Mutating a minibinder against ribosomal RNA large subunit methyltransferase H

The starting design is a helical minibinder of 88 residues that lays its third helix across several loops of its target, ribosomal RNA large subunit methyltransferase H. Nothing here is measured: every structure and outcome is a prediction.

Target sequence: MQIHLVFVGKTVFPDVETGIERYVSRLNHYLPTRIHYVKAEKIPPRGMESAVLEKECERILKLIGGKSNQLIVWDRTGKHLDSLEFARVLERLSNGGTGAVWMIIGGPLGISRELRDRANLVLALSEMTFPHDLARLIVAEQLYRAFTIIRGEPYHK

Starting binder: SEEREARLRELIARMAATKDEDEYDRLAEEFVAVAFELALRLSGNEELADAFENEARVLVFQGAKSLPRERMQADVEELLQAMREAAQ

Here is the predicted structure of the unmutated complex.
Amino acid sequence: MQIHLVFVGKTVFPDVETGIERYVSRLNHYLPTRIHYVKAEKIPPRGMESAVLEKECERILKLIGGKSNQLIVWDRTGKHLDSLEFARVLERLSNGGTGAVWMIIGGPLGISRELRDRANLVLALSEMTFPHDLARLIVAEQLYRAFTIIRGEPYHK
Amino acid sequence: SEEREARLRELIARMAATKDEDEYDRLAEEFVAVAFELALRLSGNEELADAFENEARVLVFQGAKSLPRERMQADVEELLQAMREAAQ
């Protein structure tokens, strides 16, 4: 099973980028994990976000094409899972012969409705709101944590 | 580059001081353009400059009108530091 992380726009804060790379490097000890960047649209004034989200959705779907076995979208409207529940989801996908999992983290404006509707699973990190760069780091850390749980390694307490 | 950094600091100070929404919007558009140019000049990378432009756009278009002046100035310094570090 391969993990494909899709980020809308580059991660610009170096300490956040370093943190993401640290956890992705650790993940690559468990399974192939790759980051993809999709070009972000220019952030508009408030109230004009839907056209931006639609264009970003088109770019994401073009990147994925027909390669996806599973599409997971990280969005505030998604389900909340604890770390054990998240690990069970990933383990079930791995044991079920899933070839590729595509995980989407949107830009500052989030994710289009079309992309959420196409997703096999929509997940939320928290009821709290996080900057999109920090959300990428949290997702990378939670993926690593999930695989330590799956492999029975000490990390999750 | 020092000129562009100084210009960004000047623009955010003027945006924080003005109560005129039209003046704010004009200053915000210039801020964003200068941020793109600075990021592009420092990094030589258009994708990275686009990403920094969008961080600048979030700062001035998505939330800045209600922020205290010292917060806006601190956010600009954080943006500038990130640009310099990313250019290494």

On helix 3, the binder's E47 and E53 form salt bridges with the target's K10 and K42, while its N54 and R57 hydrogen-bond to the target backbone around I43. Helix 4 rests against target F13 and P14. Each design is compared with the parent sequence, the best so far, and its mutations carry forward only if it becomes the new parent.

We begin with F to Y at position 52, N to Q at 54, F to Y at 61 and A to S at 87. Binder F52 lies against target V12, N54 bonds to the backbone of target E41 and I43, F61 grazes target P44 and R46, and A87 has no partner. Here's my read on the prediction: probably no real difference in affinity, so the parent stays. The added hydroxyls let Y52 bond to the target's V12 backbone and Y61 to its E49, but binder V58 and Q62 lose contacts, which may cancel the benefit.

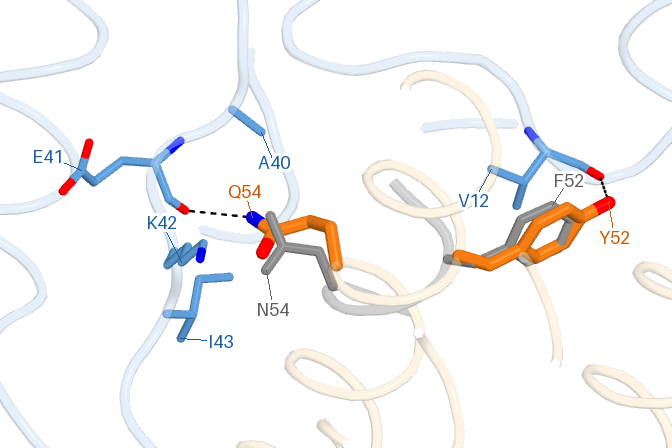
N to Q at 54 and F to Y at 52 beside target V12 and A40 to I43, with old side chains gray, new ones orange and target residues blue. These views use one predicted model apiece and draw its polar contacts as dashes; a bond that most other predictions lack is treated as absent in the text.

The next design repeats the mutations at 52, 54 and 61 alongside R to E at position 69, a helix 4 site off the interface. Here the set slightly raises predicted binding and becomes the parent. The tyrosine hydrogen bonds return, and helix 2 again reaches target R46 through E21 and D25. Contacts don't clearly explain its edge over the previous design.

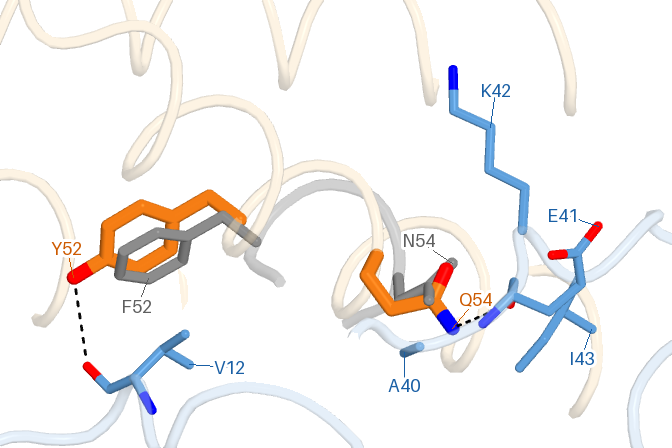
N to Q at 54 and F to Y at 52, with target V12 and A40 to I43.

Now come A to R at position 6, D to A at 25, N to D at 45 and E to A at 55. Of these, only D25 and E55 engage the target, the former at P45 and R46, the latter at V12 and H132. Once these mutations are made, the modelled interaction is badly undermined, with no reliable placement of the binder. Losing the salt bridge to target R46 may contribute.

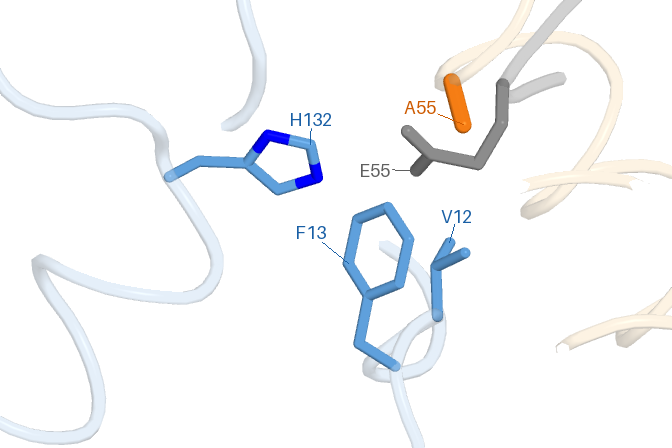
E to A at 55, with target V12, F13 and H132.

E to Q at position 55 neutralizes the partner of target H132, while L to Y at 79 enlarges a residue skimming target F13. My read on this pair: a probable loss in predicted affinity. The binding geometry is uncertain, and neither mutation can be singled out.

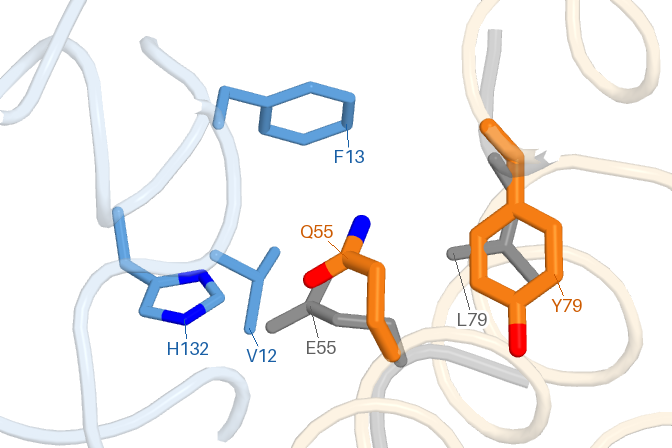
E to Q at 55 and L to Y at 79, with target V12, F13 and H132.

A to G at position 51 removes a methyl group near target K10 and V12, and Q to N at 54 shortens a side chain touching target A40, E41 and I43. Here the pair raises computed binding and is kept. Both new residues only brush the target, but binder E55 now meets target F13. Perhaps the smaller residues let the helix settle differently.

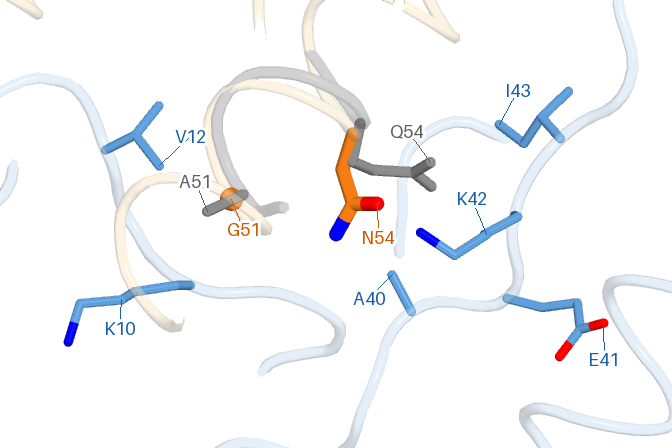
Q to N at 54 and A to G at 51, with target K10, V12 and A40 to I43.

Next are D to A at position 22 and S to I at 43, both on helix 2 and clear of the target, plus N to Q at 54, beside target A40. With these made, the predicted interaction is slightly strengthened, giving a new parent. The longer Q54 sits against target A40, and binder R57 bonds to the target's I43 backbone, either of which could help.

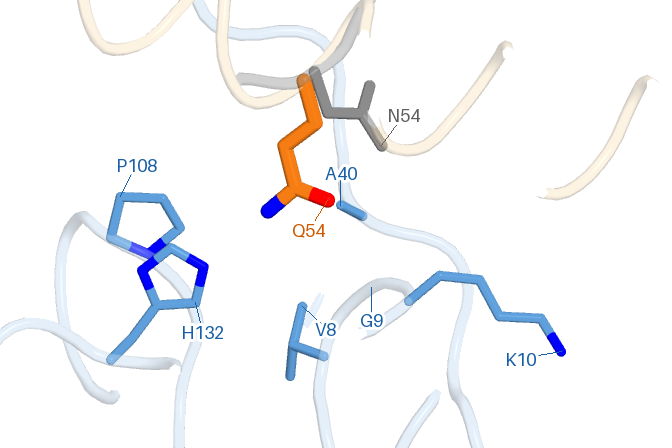
N to Q at 54, with target residues including K10, A40, P108 and H132.

L to I at position 59 and V to L at 76 alter helix 3 and helix 4 residues with no lasting target contact. My read: probably a gain in modelled affinity, and both carry forward. The interface contacts don't explain it, though these hydrophobic side chains might pack better within the binder.

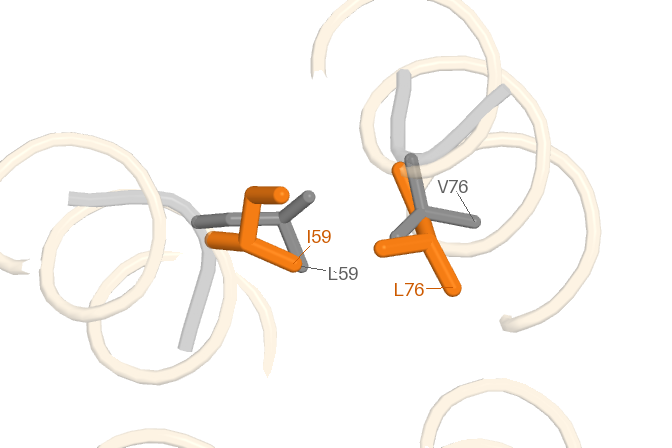
L to I at 59 and V to L at 76, with no target residue close enough to draw.

Another design combines Y to F at position 24, G to I at 51, Y to Q at 61 and E to L at 85. Binder Y61 nestles among target I43, E49 and L109, while the others lightly touch target R46, V12 and P14, respectively. Here the combination sharply lowers predicted binding and leaves the pose unresolved. The missing ring at 61 and added bulk at 51 are both plausible causes.

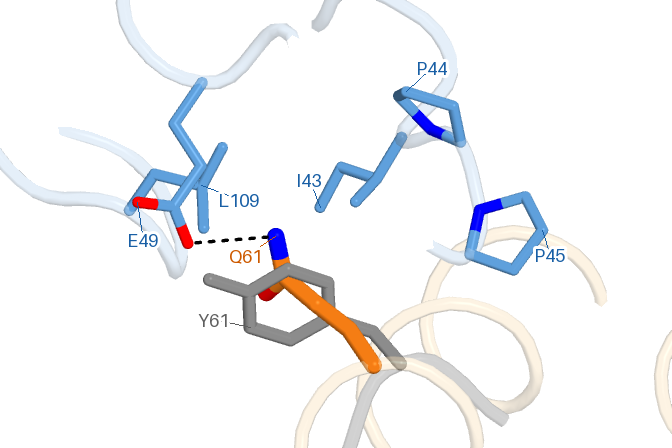
Y to Q at 61, with target I43 to P45, E49 and L109.

G to V at position 51 and Y to Q at 61 then come with E to Q at 78 and A to L at 82, both facing target F13. I read the prediction as a probable large loss in affinity. No dependable pose emerges, so crowding near target V12 or F13, or the lost tyrosine, can only be suspected.

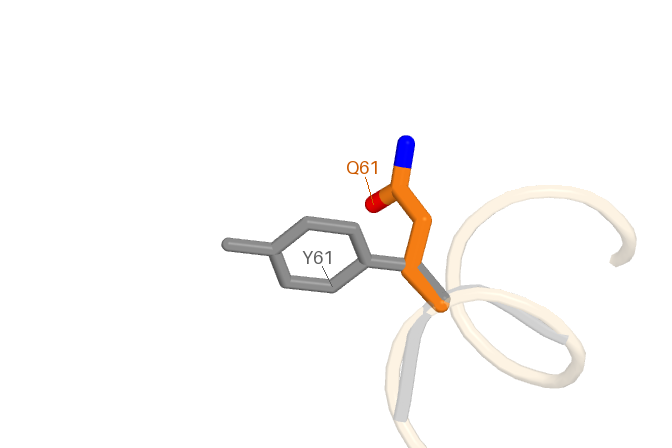
Y to Q at 61, with the old binder laid onto the new pose and no target residue close enough to draw.

G to V at position 51, near target V12, is also paired with Y to N at 61, the partner of target E49. Here the two greatly lower expected binding. V51 contacts target K10 and V12, while N61 reaches target I43 and the P44 backbone but misses E49 and L109. A short amide probably cannot fill the tyrosine's space, though the valine may share the blame.

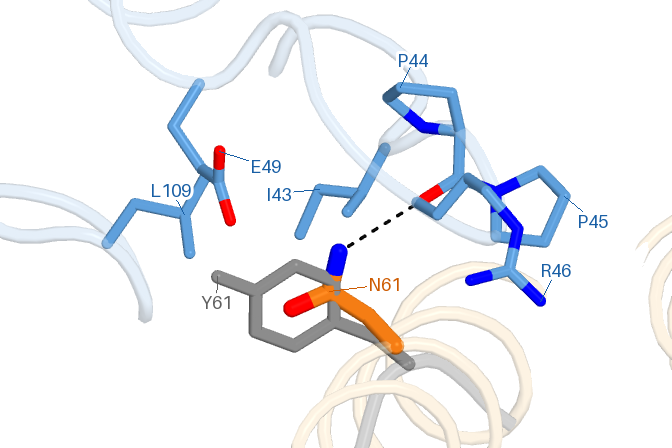
Y to N at 61, with target I43 to R46, E49 and L109.

Next come E to D at position 21, A to K at 28, Y to I at 52 and R to W at 57. In order, the old residues touch the target at R46, P45, V12 and the K42 to I43 stretch. Once these are made, the computed interaction is severely weakened, with no trustworthy pose. Lost hydrogen bonds to the target backbone could matter, as could a lysine near the positive target R46.

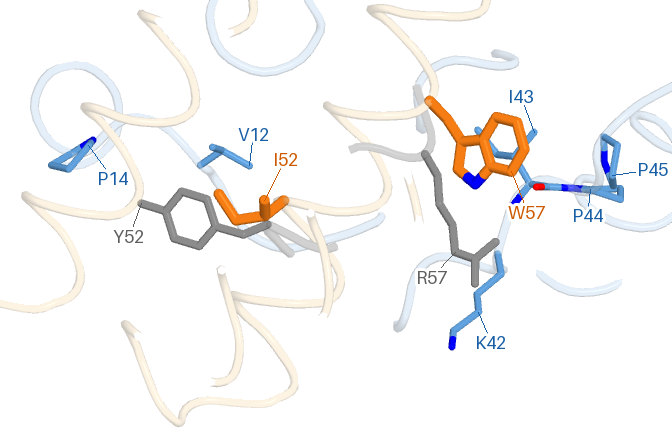
R to W at 57 and Y to I at 52, with target V12, P14 and K42 to P45.

A to E at position 28 and L to V at 48 change residues resting on target P45 and V12. My read: probably a large loss in predicted affinity. The binder's placement is unclear, but a charge against proline and a shorter reach toward valine could each spoil nonpolar packing.

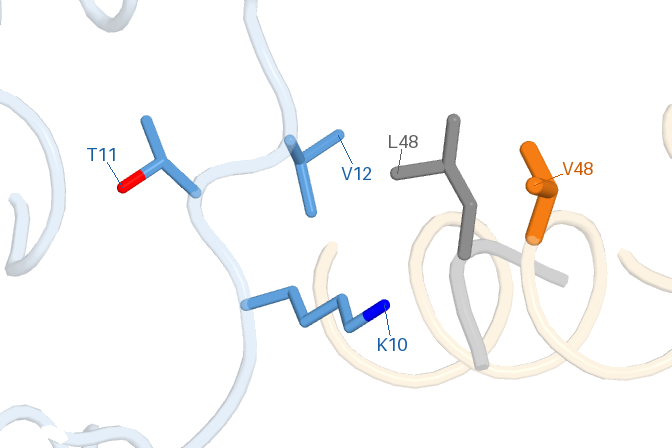
L to V at 48, with target K10, T11 and V12.

F to Y at position 36, off the interface, accompanies Q to N at 54, where glutamine now bonds to the backbone of target E41 and I43. Here predicted binding holds steady and the parent stays. N54 loses those bonds, but new salt bridges from binder D50 to target K39 and K42 may compensate.

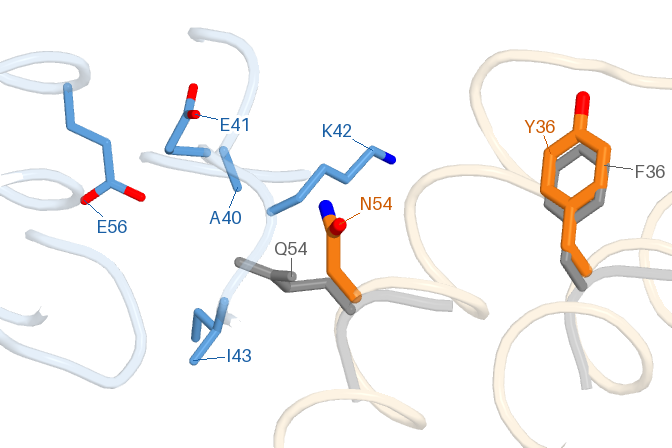
Q to N at 54 and F to Y at 36, with target A40 to I43 and E56.

N to D at position 45, in a loop, and Q to E at 62, on helix 3, replace amides that have no stable target partner. With both made, the modelled interaction is slightly strengthened, and this becomes the parent. Neither acid gains a contact, though extra negative charge may suit the target's basic loops.

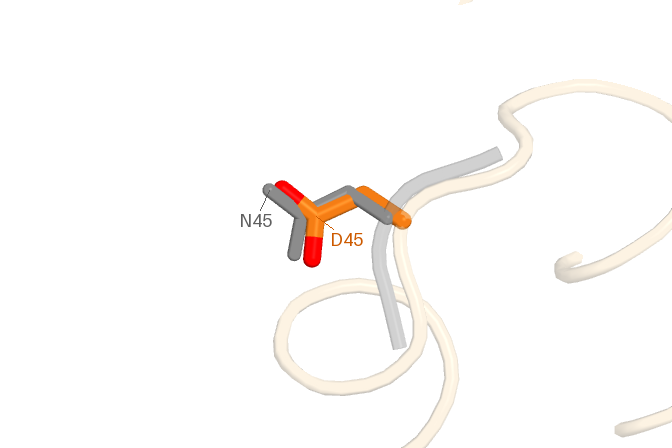
N to D at 45, with no target residue close enough to draw.

R to A at position 41, outside the interface, comes with G to A at 51, at the edge of target V12. My read: probably no real difference in computed affinity, and neither is kept. A51 meets target K10 while binder E47 loses its salt bridge there, so a methyl group seems tolerable.

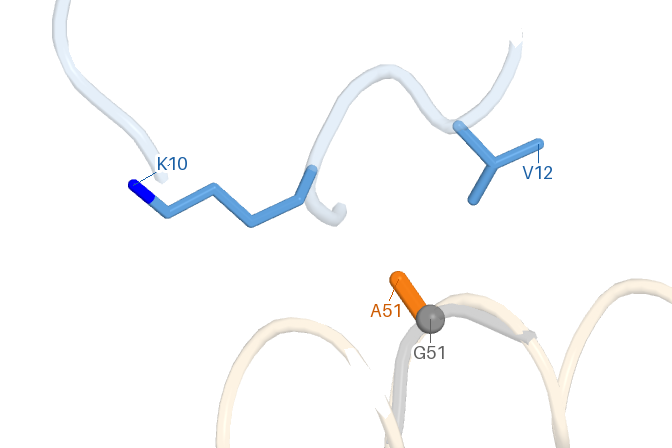
G to A at 51, with target K10 and V12.

A to S at position 13, A to R at 33 and R to A at 41, all out of contact, join E to D at 53, which pairs with target K42. Here expected binding stays level, leaving the parent in place. The shorter D53 hardly reaches the lysine, suggesting that this salt bridge is dispensable.

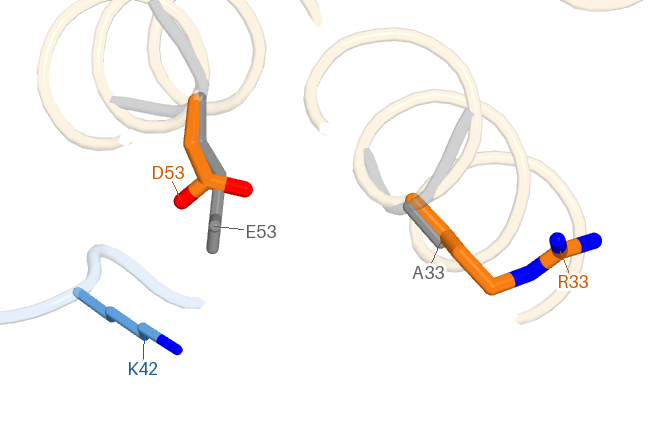
E to D at 53 and A to R at 33, with target K42.

Now take A to G at position 28, Q to N at 54, E to A at 55 and V to L at 58. The old residues' target partners include P45, I43, H132 and P108, respectively. Once these are made, the predicted interaction is preserved, and the parent remains. L58 keeps its partner, but G28 and A55 lose theirs and N54 only grazes target A40. The glutamate at 55 therefore appears nonessential, at least in this combination.

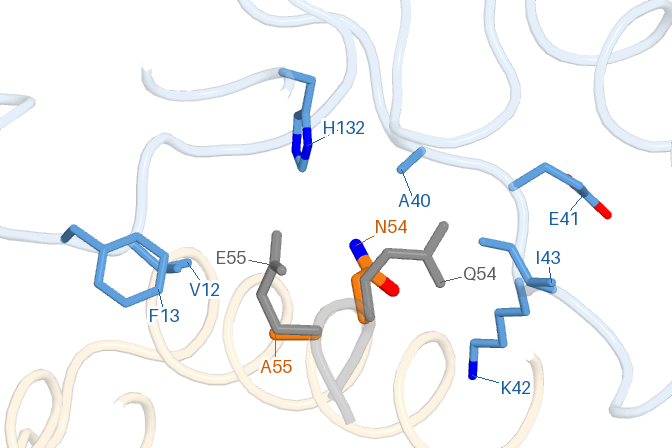
Q to N at 54 and E to A at 55, with target V12, F13, A40 to I43 and H132.

E to Q at position 21 and D to M at 25 remove the acids paired with target R46. With them come Q to Y at 54, by target A40, and E to I at 55, by target H132. My read: probably a steep loss in modelled affinity. No pose is convincing, but lost charge pairing and a bulky ring at 54 are reasonable suspects.

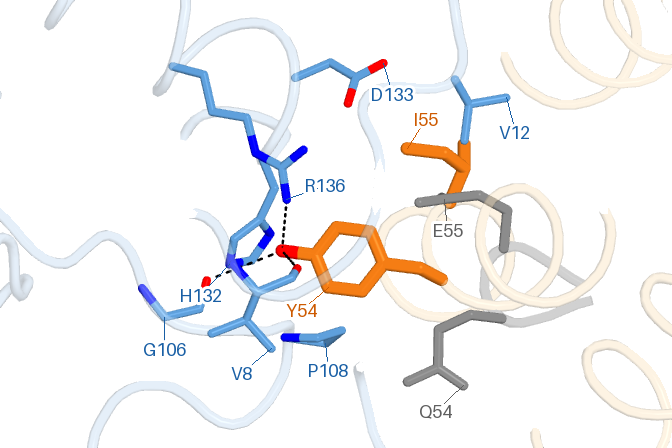
Q to Y at 54 and E to I at 55, with target residues including V12, P108, H132 and D133.

Y to L at position 52 replaces the ring whose hydroxyl bonds to the target's V12 backbone, and A to D at 86 changes a residue just reaching target P14. Here the pair slightly lowers predicted binding. L52 and D86 rest against those same partners, but the hydrogen bond is gone, as is binder E47's salt bridge to target K10. Either loss might explain the dip.

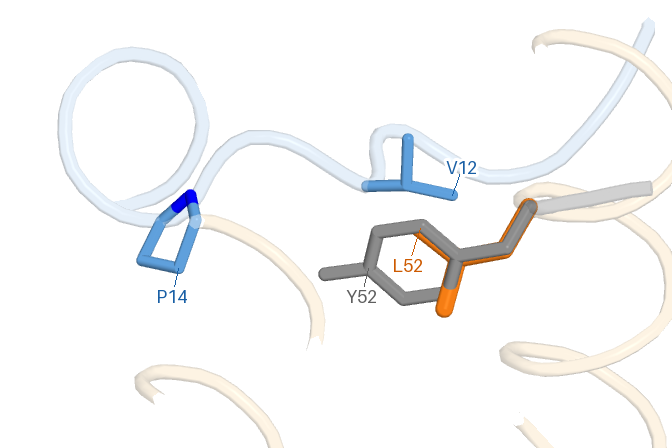
Y to L at 52, with target V12 and P14.

The best design overall is the parent that gains D45 and E62. It also carries A22, I43, G51, Y52, Q54, I59, Y61, E69 and L76, and is predicted to bind far better than the start, with a confidently modelled interface.

Final binder: SEEREARLRELIARMAATKDEAEYDRLAEEFVAVAFELALRLIGDEELADGYEQEARVIVYEGAKSLPEERMQADLEELLQAMREAAQ

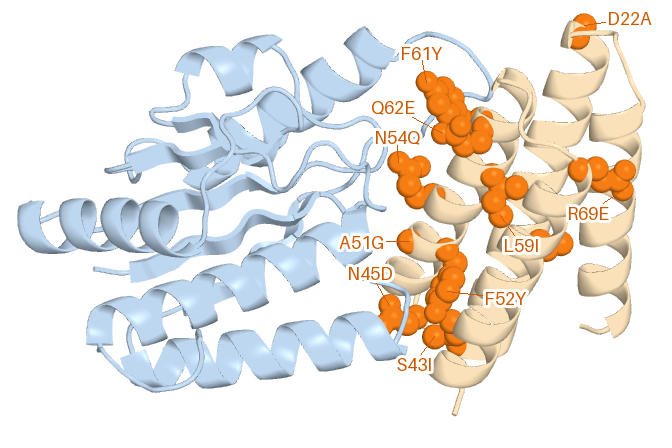
The final complex, with the target pale blue, the binder pale orange and side chains that differ from the start as orange spheres.

The predictions favor a binder whose helix 3 combines nonpolar packing with hydrogen bonds. That means tyrosine at 61 among target I43, E49 and L109, tyrosine at 52 and leucine at 48 against target V12, and glycine or alanine at 51. Binder Q54 and R57 hold the target backbone around I43, although asparagine is tolerated at 54. Helix 2 does best with acids at 21 and 25 facing target R46 and a small residue at 28 beside target P45, while alanine at 82 covers target F13.

The predictions allow some freedom at binder positions 53, 55 and 58. They disfavor designs with branched residues at 51, amides at 61, long charged residues at 28 or no acid at 25. Those mutations always come with others, so their individual costs remain inferred.